# Nanobody variants against a PH domain-containing protein

Target sequence, from a PH domain-containing protein of the Bacteroidota/Chlorobiota group: MADESEQEYQAWQEDIQYLVDVLKESFESTDASYYQDDLNNILYVELEGLDDYSDEEITEIAKPILEELDLDFEDIFLLPKNV

Starting nanobody: QVQLVESGGGLVQPGGSLRLSCAASGRLSLFYAINWVRQPPGKGLEWVSGITELTLRTTYADSVEGRFTIIRDNDKKMVYLQMTSLKTEDTAVYYCARTEPDGDEFEYEGQGTQVTVSS

Modelled complex:
């Protein structure tokens, strides 16, 4: 049963997935996933291959993407994805 | 603007433990890292430990590795320095400081918190 709250939640999930897809592509990652801490409004994005980048490189690639898409999270963190 | 406020210092005997706290306000993800730096009596600043704000990776000076642990509580926007096996050489004012991705200077505005390790 889709009401307005459920439709907004699904649109929000699609916005998150778009962000994750852009990050995956920008880091040339082969596998990406995410999870949320809804209580604290935190997004964790896991990216295969992230360890191949220095922290400075990660920030330079990710910061403009995060600022442009400007999702309403308190914090967003990028973590390596284990094989 | 991010502001960083240190607390938790005190007088402790060699071999003892302390946990320092760094309370942050504002959006931390705009910076490369949050760091603990210290100033021993009569000396310049010495980097102790850091945590990157986007990837949460931790680093330590050789002199403290294995004894100190930097911890981020993402829920509360707190950064801690858990210190164990303290030595008299750890006596210093400890500051919580930030660095930007292309910066090589530590930026701090707090008063620091004094740690004194003395028998």
């Amino acid at each position: 049963m889709a009401d307005e709250s459920e439709q907004e939640y699904q649109a929000w999930q699609e916005d998150i997935q778009y962000l994750v897809d852009v990050l995956k592509e920008s880091f040339e990652s082969t596998d990406a996933s995410y999870y949320q801490d809804d209580l604290n409004n935190i997004l964790y994005v896991e990216l295969e291959g992230l360890d191949d980048y220095s922290d400075e490189e990660i920030t330079e690639i990710a910061k403009p993407i995060l600022e442009e898409l400007d999702l309403d999270f308190e914090d967003i963190f990028l973590l390596p994805k284990n094989v | 603007q991010v502001q960083l406020v240190e607390s938790g210092g005190g007088l402790v005997q060699p071999g003892g433990s302390l946990r320092l706290s760094c309370a942050a306000s504002g959006r931390l993800s705009l910076f490369y890292a949050i760091n603990w730096v210290r100033q021993p009596p009569g000396k310049g600043l010495e980097w102790v430990s850091g945590i990157t704000e986007l990837t949460l990776r931790t680093t330590y000076a050789d002199s403290v590795e294995g004894r100190f642990t930097i911890i981020r509580d993402n829920d509360k926007k707190m950064v801690y320095l858990q210190m164990t096996s303290l030595k008299t050489e750890d006596t210093a004012v400890y500051y919580c400081a930030r660095t930007e991705p292309d910066g090589d200077e530590f930026e701090y505005e707090g008063q620091g918190t004094q740690v004194t390790v003395s028998s």

The site on the target combined a helix, carrying D55, E56, I58, T59, K63 and L66, with a strand running from D75 to L79. It offered hydrophobic side chains, including I58, L66, I76, F77 and L78, among acidic ones such as D51, D55, E74 and D75. The starting nanobody met this surface with its CDR2 loop, the framework loop around N74, and P101 of CDR3.

All structures and binding outcomes described here came from computation, and none was measured. Residues are numbered sequentially along each chain, not by an antibody scheme. Each mutant carried one swap and was compared with the incumbent, the best design up to that point.

## CDR2 along the target's helix and strand

The binder swap L54→S, in CDR2, was predicted to leave the nanobody binding far less tightly. In the starting design, the leucine rested against target I58 and L78, and its backbone was hydrogen-bonded to that of L78. With serine, the complex could not be modelled reliably. Serine has the same backbone groups as leucine, so the likely cause was the loss of the hydrophobic side chain, which may have held the loop in place for that hydrogen bond.

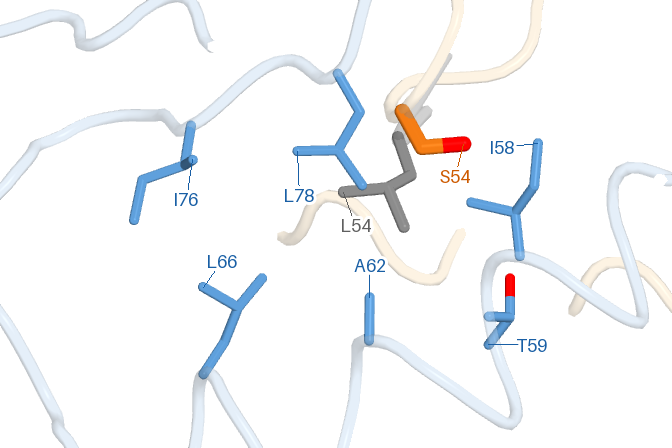
Binder L54→S near target I58, L66, I76 and L78, with the old side chain in gray, the new one in orange and target residues in blue. Dashes in these pictures mark polar contacts in a single prediction; the description keeps to bonds found in a majority of the models.

Relative to the incumbent, L54→V seemed in the prediction to strongly disfavor complex formation. Again no dependable arrangement of the two proteins emerged. Valine is hydrophobic, but it is shorter than leucine and branches right beside the backbone. Hydrophobicity alone was apparently not enough, and the side chain may have needed leucine's reach to meet target I58 and L78.

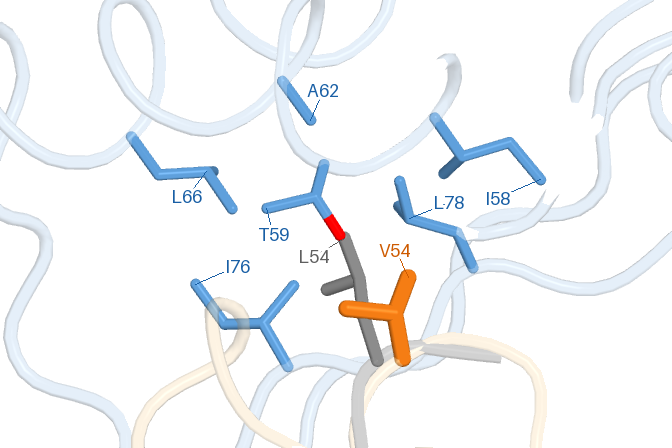
Binder L54→V, shown with target I58, T59, A62, L66, I76 and L78.

In the E53→L mutant, one position earlier in CDR2, the modelled interaction was strengthened, and this design became the incumbent. Glutamate and leucine both only grazed target F77, so direct contact did not explain the gain. Elsewhere, binder R27 acquired a salt bridge to target E74 and a hydrogen bond to its backbone, while binder T55 lost its hydrogen bond to target D55. Removing a negative charge near an acidic surface may have helped, as may a change in how the loop settled.

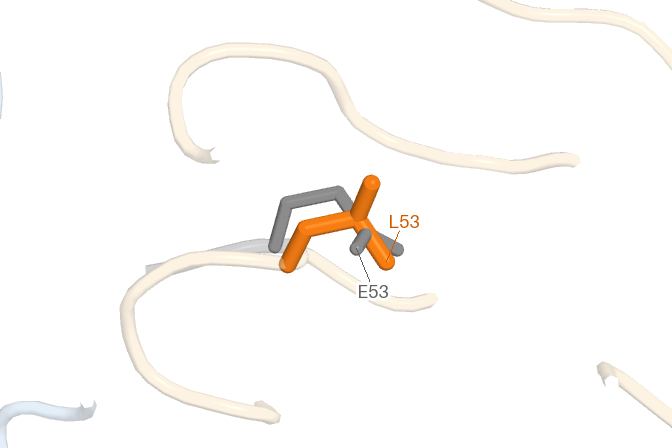
Binder E53→L, with no target residue near enough to be drawn.

The CDR2 swap R57→A probably loosened binding, going by the prediction. Arginine had formed a salt bridge with target D55 and hydrogen bonds to the backbone of target L50 and Y53, whereas alanine hardly reached D55. New contacts appeared elsewhere, from binder R27 to the backbone of target F73 and from binder F31 to target E67, and binder T55 regained its hydrogen bond. These evidently did not make up for the missing arginine.

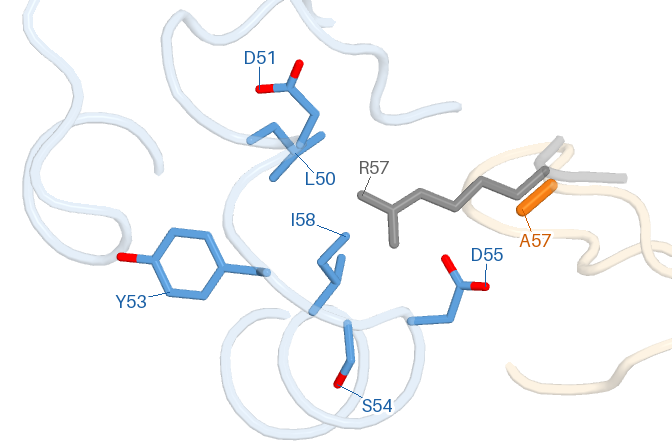
Binder R57→A beside target L50, D51, Y53 and D55.

Compared with the incumbent, R57→K also appeared to disfavor the computed complex. Lysine kept the salt bridge with target D55 but lost the hydrogen bonds to the target backbone, and the salt bridge between binder R27 and target E74 disappeared too. Positive charge therefore seemed to be only part of the requirement. Arginine's flat guanidinium group can donate hydrogen bonds across a wider span than lysine's amine, which suits a spot where carboxylates and backbone carbonyls lie together.

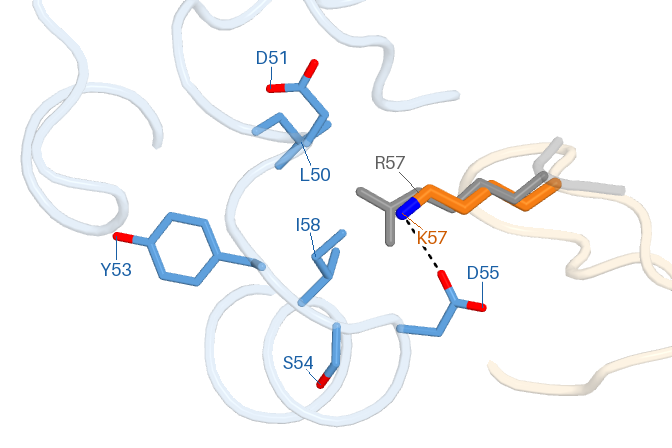
Binder R57→K, shown with target L50, D51, Y53 and D55.

## CDR1 and the neighboring CDR2 residues

In the F31→N mutant, altered in CDR1, the predicted interaction was greatly weakened. The phenylalanine ring had lain against T59, K63 and L66 of the target helix, and asparagine made no lasting contact. The rest of the loop changed partners: binder R27 left target E74 for D70, binder L30 left target D75 for E67, and binder Y32 met target D55. This suggested that the ring had helped to position all of CDR1, which a small polar amide could not do.

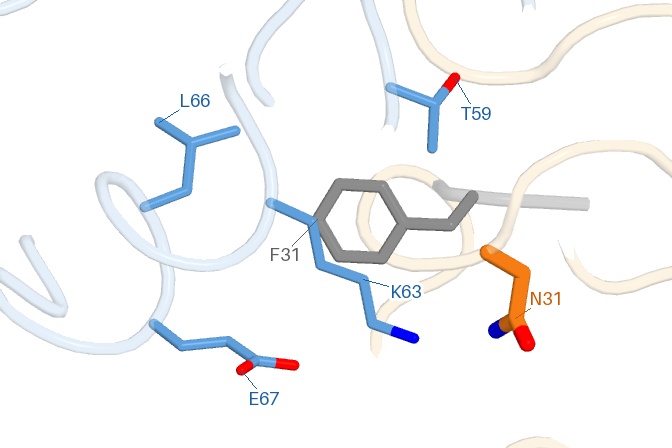
Binder F31→N next to target T59, K63, L66 and E67.

Back in CDR2, L54→W was expected to leave the nanobody binding much less tightly. The incumbent's leucine packed against target L78 and paired with its backbone, but the tryptophan mutant gave no trustworthy model of the complex. The indole was presumably too large for the space between the target's helix and strand. Together with serine and valine, it pointed to a need for leucine's particular size and shape.

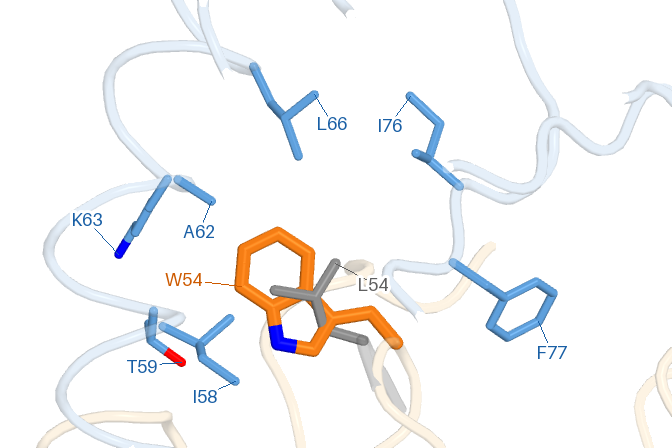
Binder L54→W among target I58, A62, K63, L66, I76 and F77.

Against the incumbent, L53→K was computed to disfavor complex formation. Where leucine had only brushed target F77, lysine made a salt bridge with target D75. Meanwhile binder R27 lost its salt bridge with target E74, although it gained a hydrogen bond to the backbone of target F73. Since leucine outranked both glutamate and lysine, nonpolar character may have mattered more here than complementing the target's charge.

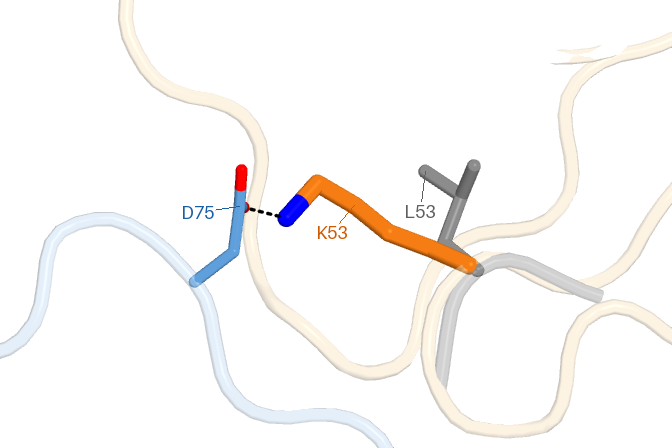
Binder L53→K with target D75.

In the CDR1 mutant L30→I, the modelled interaction was essentially preserved, and the incumbent stayed. Leucine had packed against D75 and I76 of the target strand, while isoleucine made only glancing contact with those residues and with target L66. The lighter packing carried no clear cost, so this position seemed to tolerate a differently branched hydrophobic side chain.

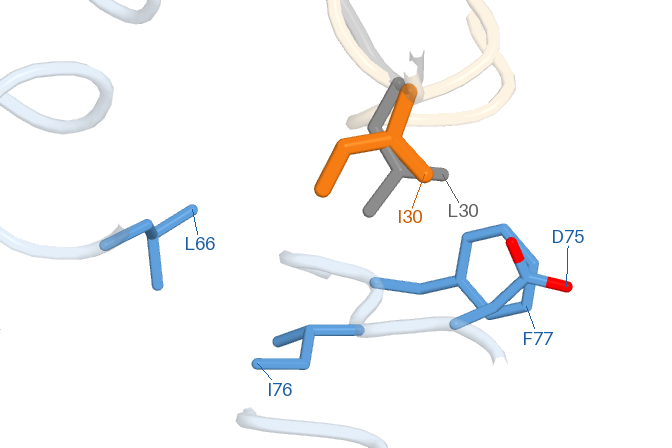
Binder L30→I near target L66, D75, I76 and F77.

The swap R27→K, earlier in CDR1, probably left predicted binding about as tight as before, and it was not carried forward. Arginine had packed against target E74, formed a salt bridge with it and hydrogen-bonded to its backbone. Lysine retained only the hydrogen bond. The salt bridge thus appeared to contribute little, as is common for surface charge pairs that compete with water.

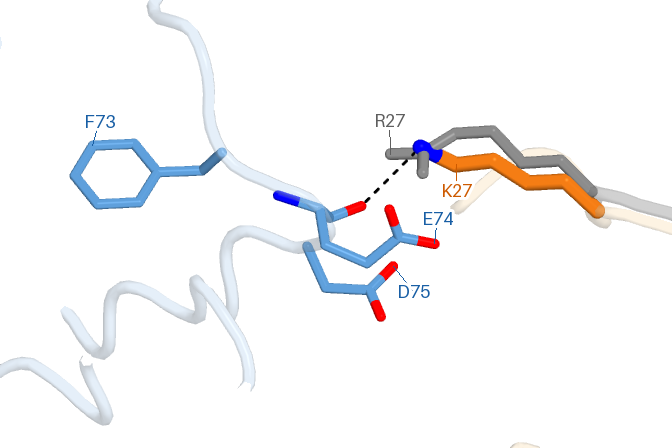
Binder R27→K beside target F73, E74 and D75.

Relative to the incumbent, F31→Y seemed to disfavor the modelled complex. Tyrosine adds only a hydroxyl, yet it lost phenylalanine's packing on target T59, K63 and L66 and found no stable partner. Elsewhere, binder T55 hydrogen-bonded to target D55, and binder R72 engaged target D75 and F77. The hydroxyl may have been too polar or too bulky for this face of the helix, though the penalty was smaller than with asparagine.

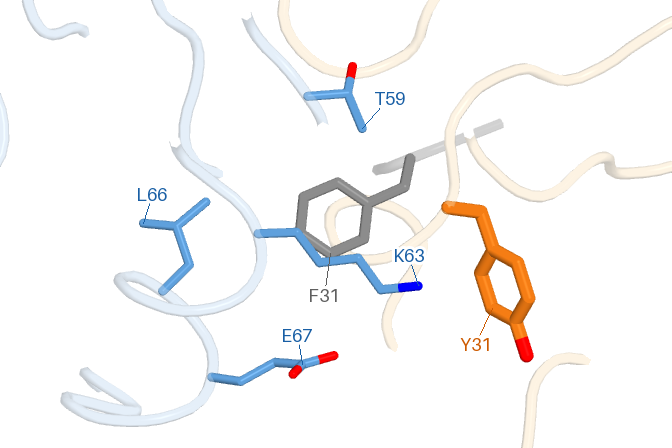
Binder F31→Y, shown with target T59, K63, L66 and E67.

## The binder loops around target D55

In the CDR3 mutant P101→V, the computed interaction was strengthened, and this design, which also carried E53→L, became the incumbent. Proline had rested on target T59, whereas valine packed against target D55 and E56. Binder F31 also gained contact with target E67, and binder R27 with the backbone of target F73. Releasing proline's constraint on the backbone may have let the loop sit more closely against the helix.

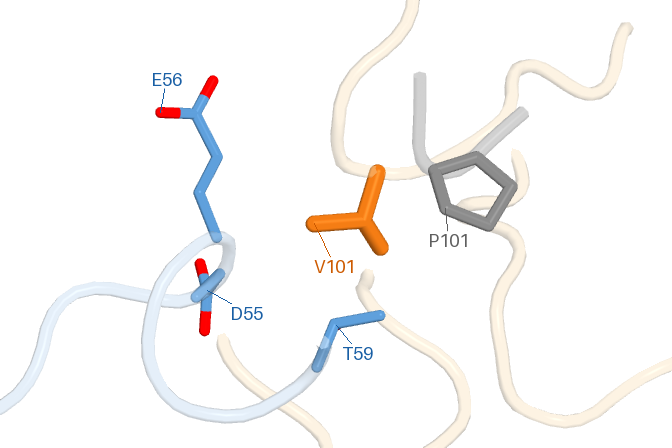
Binder P101→V next to target D55, E56 and T59.

The CDR2 swap T52→S was predicted to leave binding roughly as tight, so threonine was retained. Threonine had packed against target D55, and serine, which keeps the hydroxyl but lacks the methyl group, only skimmed it. That methyl apparently added little in this design.

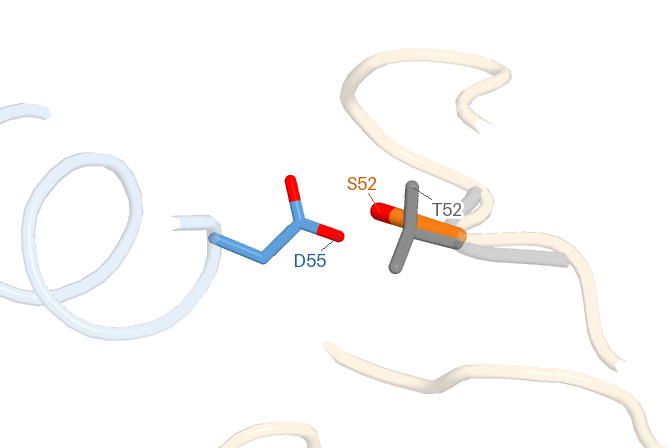
Binder T52→S with target D55.

Compared with the incumbent, A33→I at the end of CDR1 appeared to favor complex formation in the prediction, and it joined E53→L and P101→V in a new incumbent. Neither alanine nor isoleucine touched the target consistently. The gains came at other binder residues: L30 packed against target F77, T52 hydrogen-bonded to target D55, and T55 packed against that same aspartate. The larger side chain may have filled space within the nanobody and braced CDR1 and CDR2, although the contacts did not establish this.

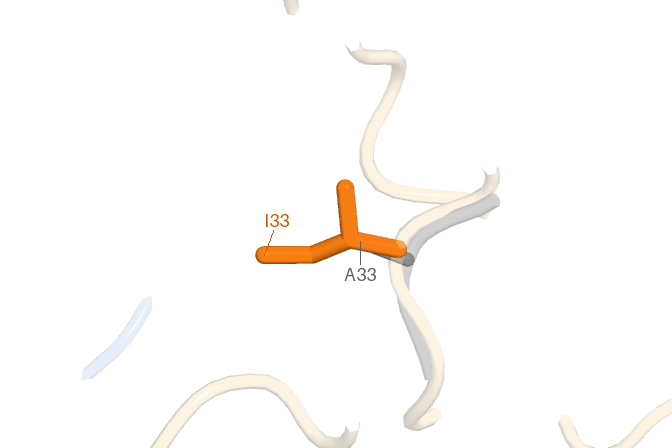
Binder A33→I, with no target residue close enough to appear.

In the R57→W mutant, the predicted interaction was severely weakened. In this incumbent, arginine formed salt bridges with target D51 and D55, packed against D55 and hydrogen-bonded to the backbone of target L50 and Y53. Tryptophan merely grazed D55, and the contacts that had arrived with A33→I were lost as well. A large, neutral ring seemed a poor substitute for a long, charged hydrogen-bond donor at this acidic patch.

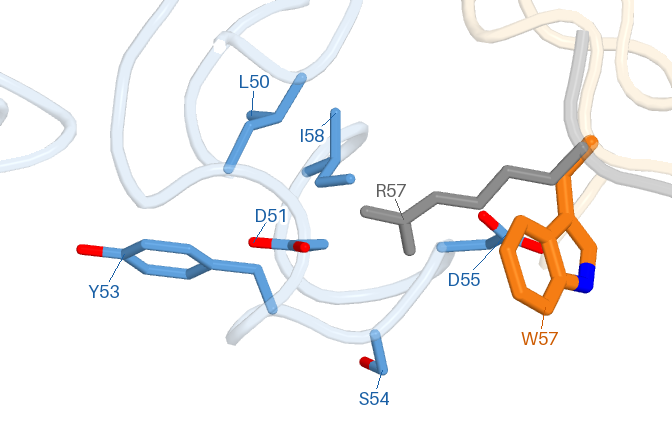
Binder R57→W near target L50, D51, Y53 and D55.

The swap L53→G probably left the nanobody binding far less tightly, as modelled. Both residues made only marginal contact with target F77. However, binder L30 lost its packing on target D75, binder T52 its hydrogen bond to target D55, and binder T55 its packing on D55. Glycine removes the side chain and frees the backbone, so the result fitted the idea that leucine supported the loops around it.

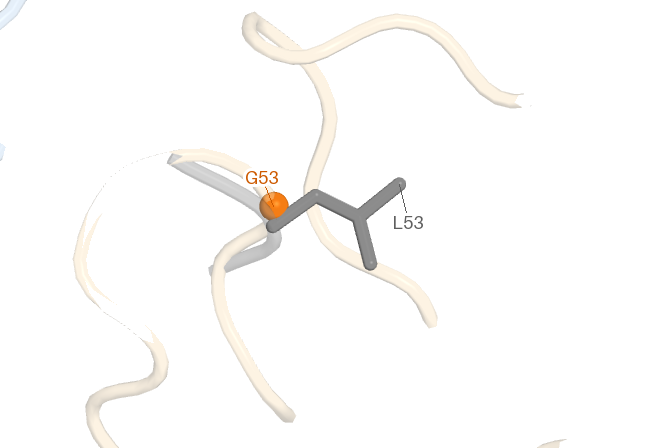
Binder L53→G, with no target residue within drawing range.

Relative to the incumbent, T55→S in CDR2 was computed to strongly disfavor the complex. Threonine had hydrogen-bonded to target D55 and packed against D55 and I58. Serine made only faint contact with those residues and with target L78 and L79. Binder R57 also lost its salt bridge to target D51 and its packing on D55. The same swap had been tolerated at binder position 52, but here the methyl group may have both supplied packing and oriented the hydroxyl.

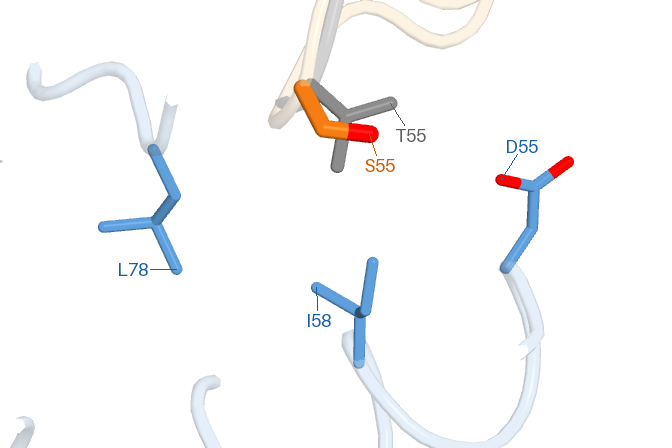
Binder T55→S beside target D55, I58 and L78.

## The whole interface

The best design carried E53→L, P101→V and A33→I. It ranked far above the starting nanobody in predicted binding, and its interface was modelled with confidence.

Best design: QVQLVESGGGLVQPGGSLRLSCAASGRLSLFYIINWVRQPPGKGLEWVSGITLLTLRTTYADSVEGRFTIIRDNDKKMVYLQMTSLKTEDTAVYYCARTEVDGDEFEYEGQGTQVTVSS

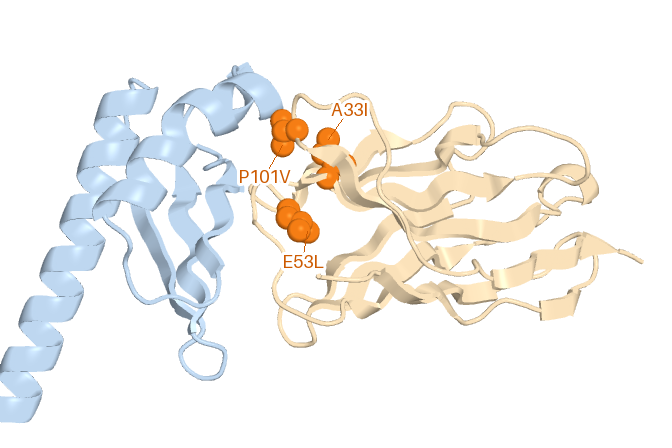
The whole final complex, with the target in pale blue, the binder in pale orange and the side chains that differ from the start as orange spheres.

The predictions favored a binder built around a closely fitted CDR2. That meant leucine at 54, packing on target L78 and pairing with its backbone; threonine at 55, against target D55 and I58; and arginine at 57, engaging target D51, D55 and the nearby backbone. In CDR1 they favored phenylalanine at 31, lying on the target helix. Binder L56, N74, D75 and K77 also contacted the target but were never varied, so their importance was not established.

Around this core, the predictions preferred aliphatic side chains in the binder: valine at 101 against the helix, and leucine at 53 and isoleucine at 33, which seemed to act indirectly. Conservative swaps were tolerated at binder positions 27, 30 and 52. The choices to avoid, as computed, were a smaller or much larger residue at 54, serine at 55, a polar group at 31, a charge or glycine at 53, and replacing the arginine at 57, even with lysine.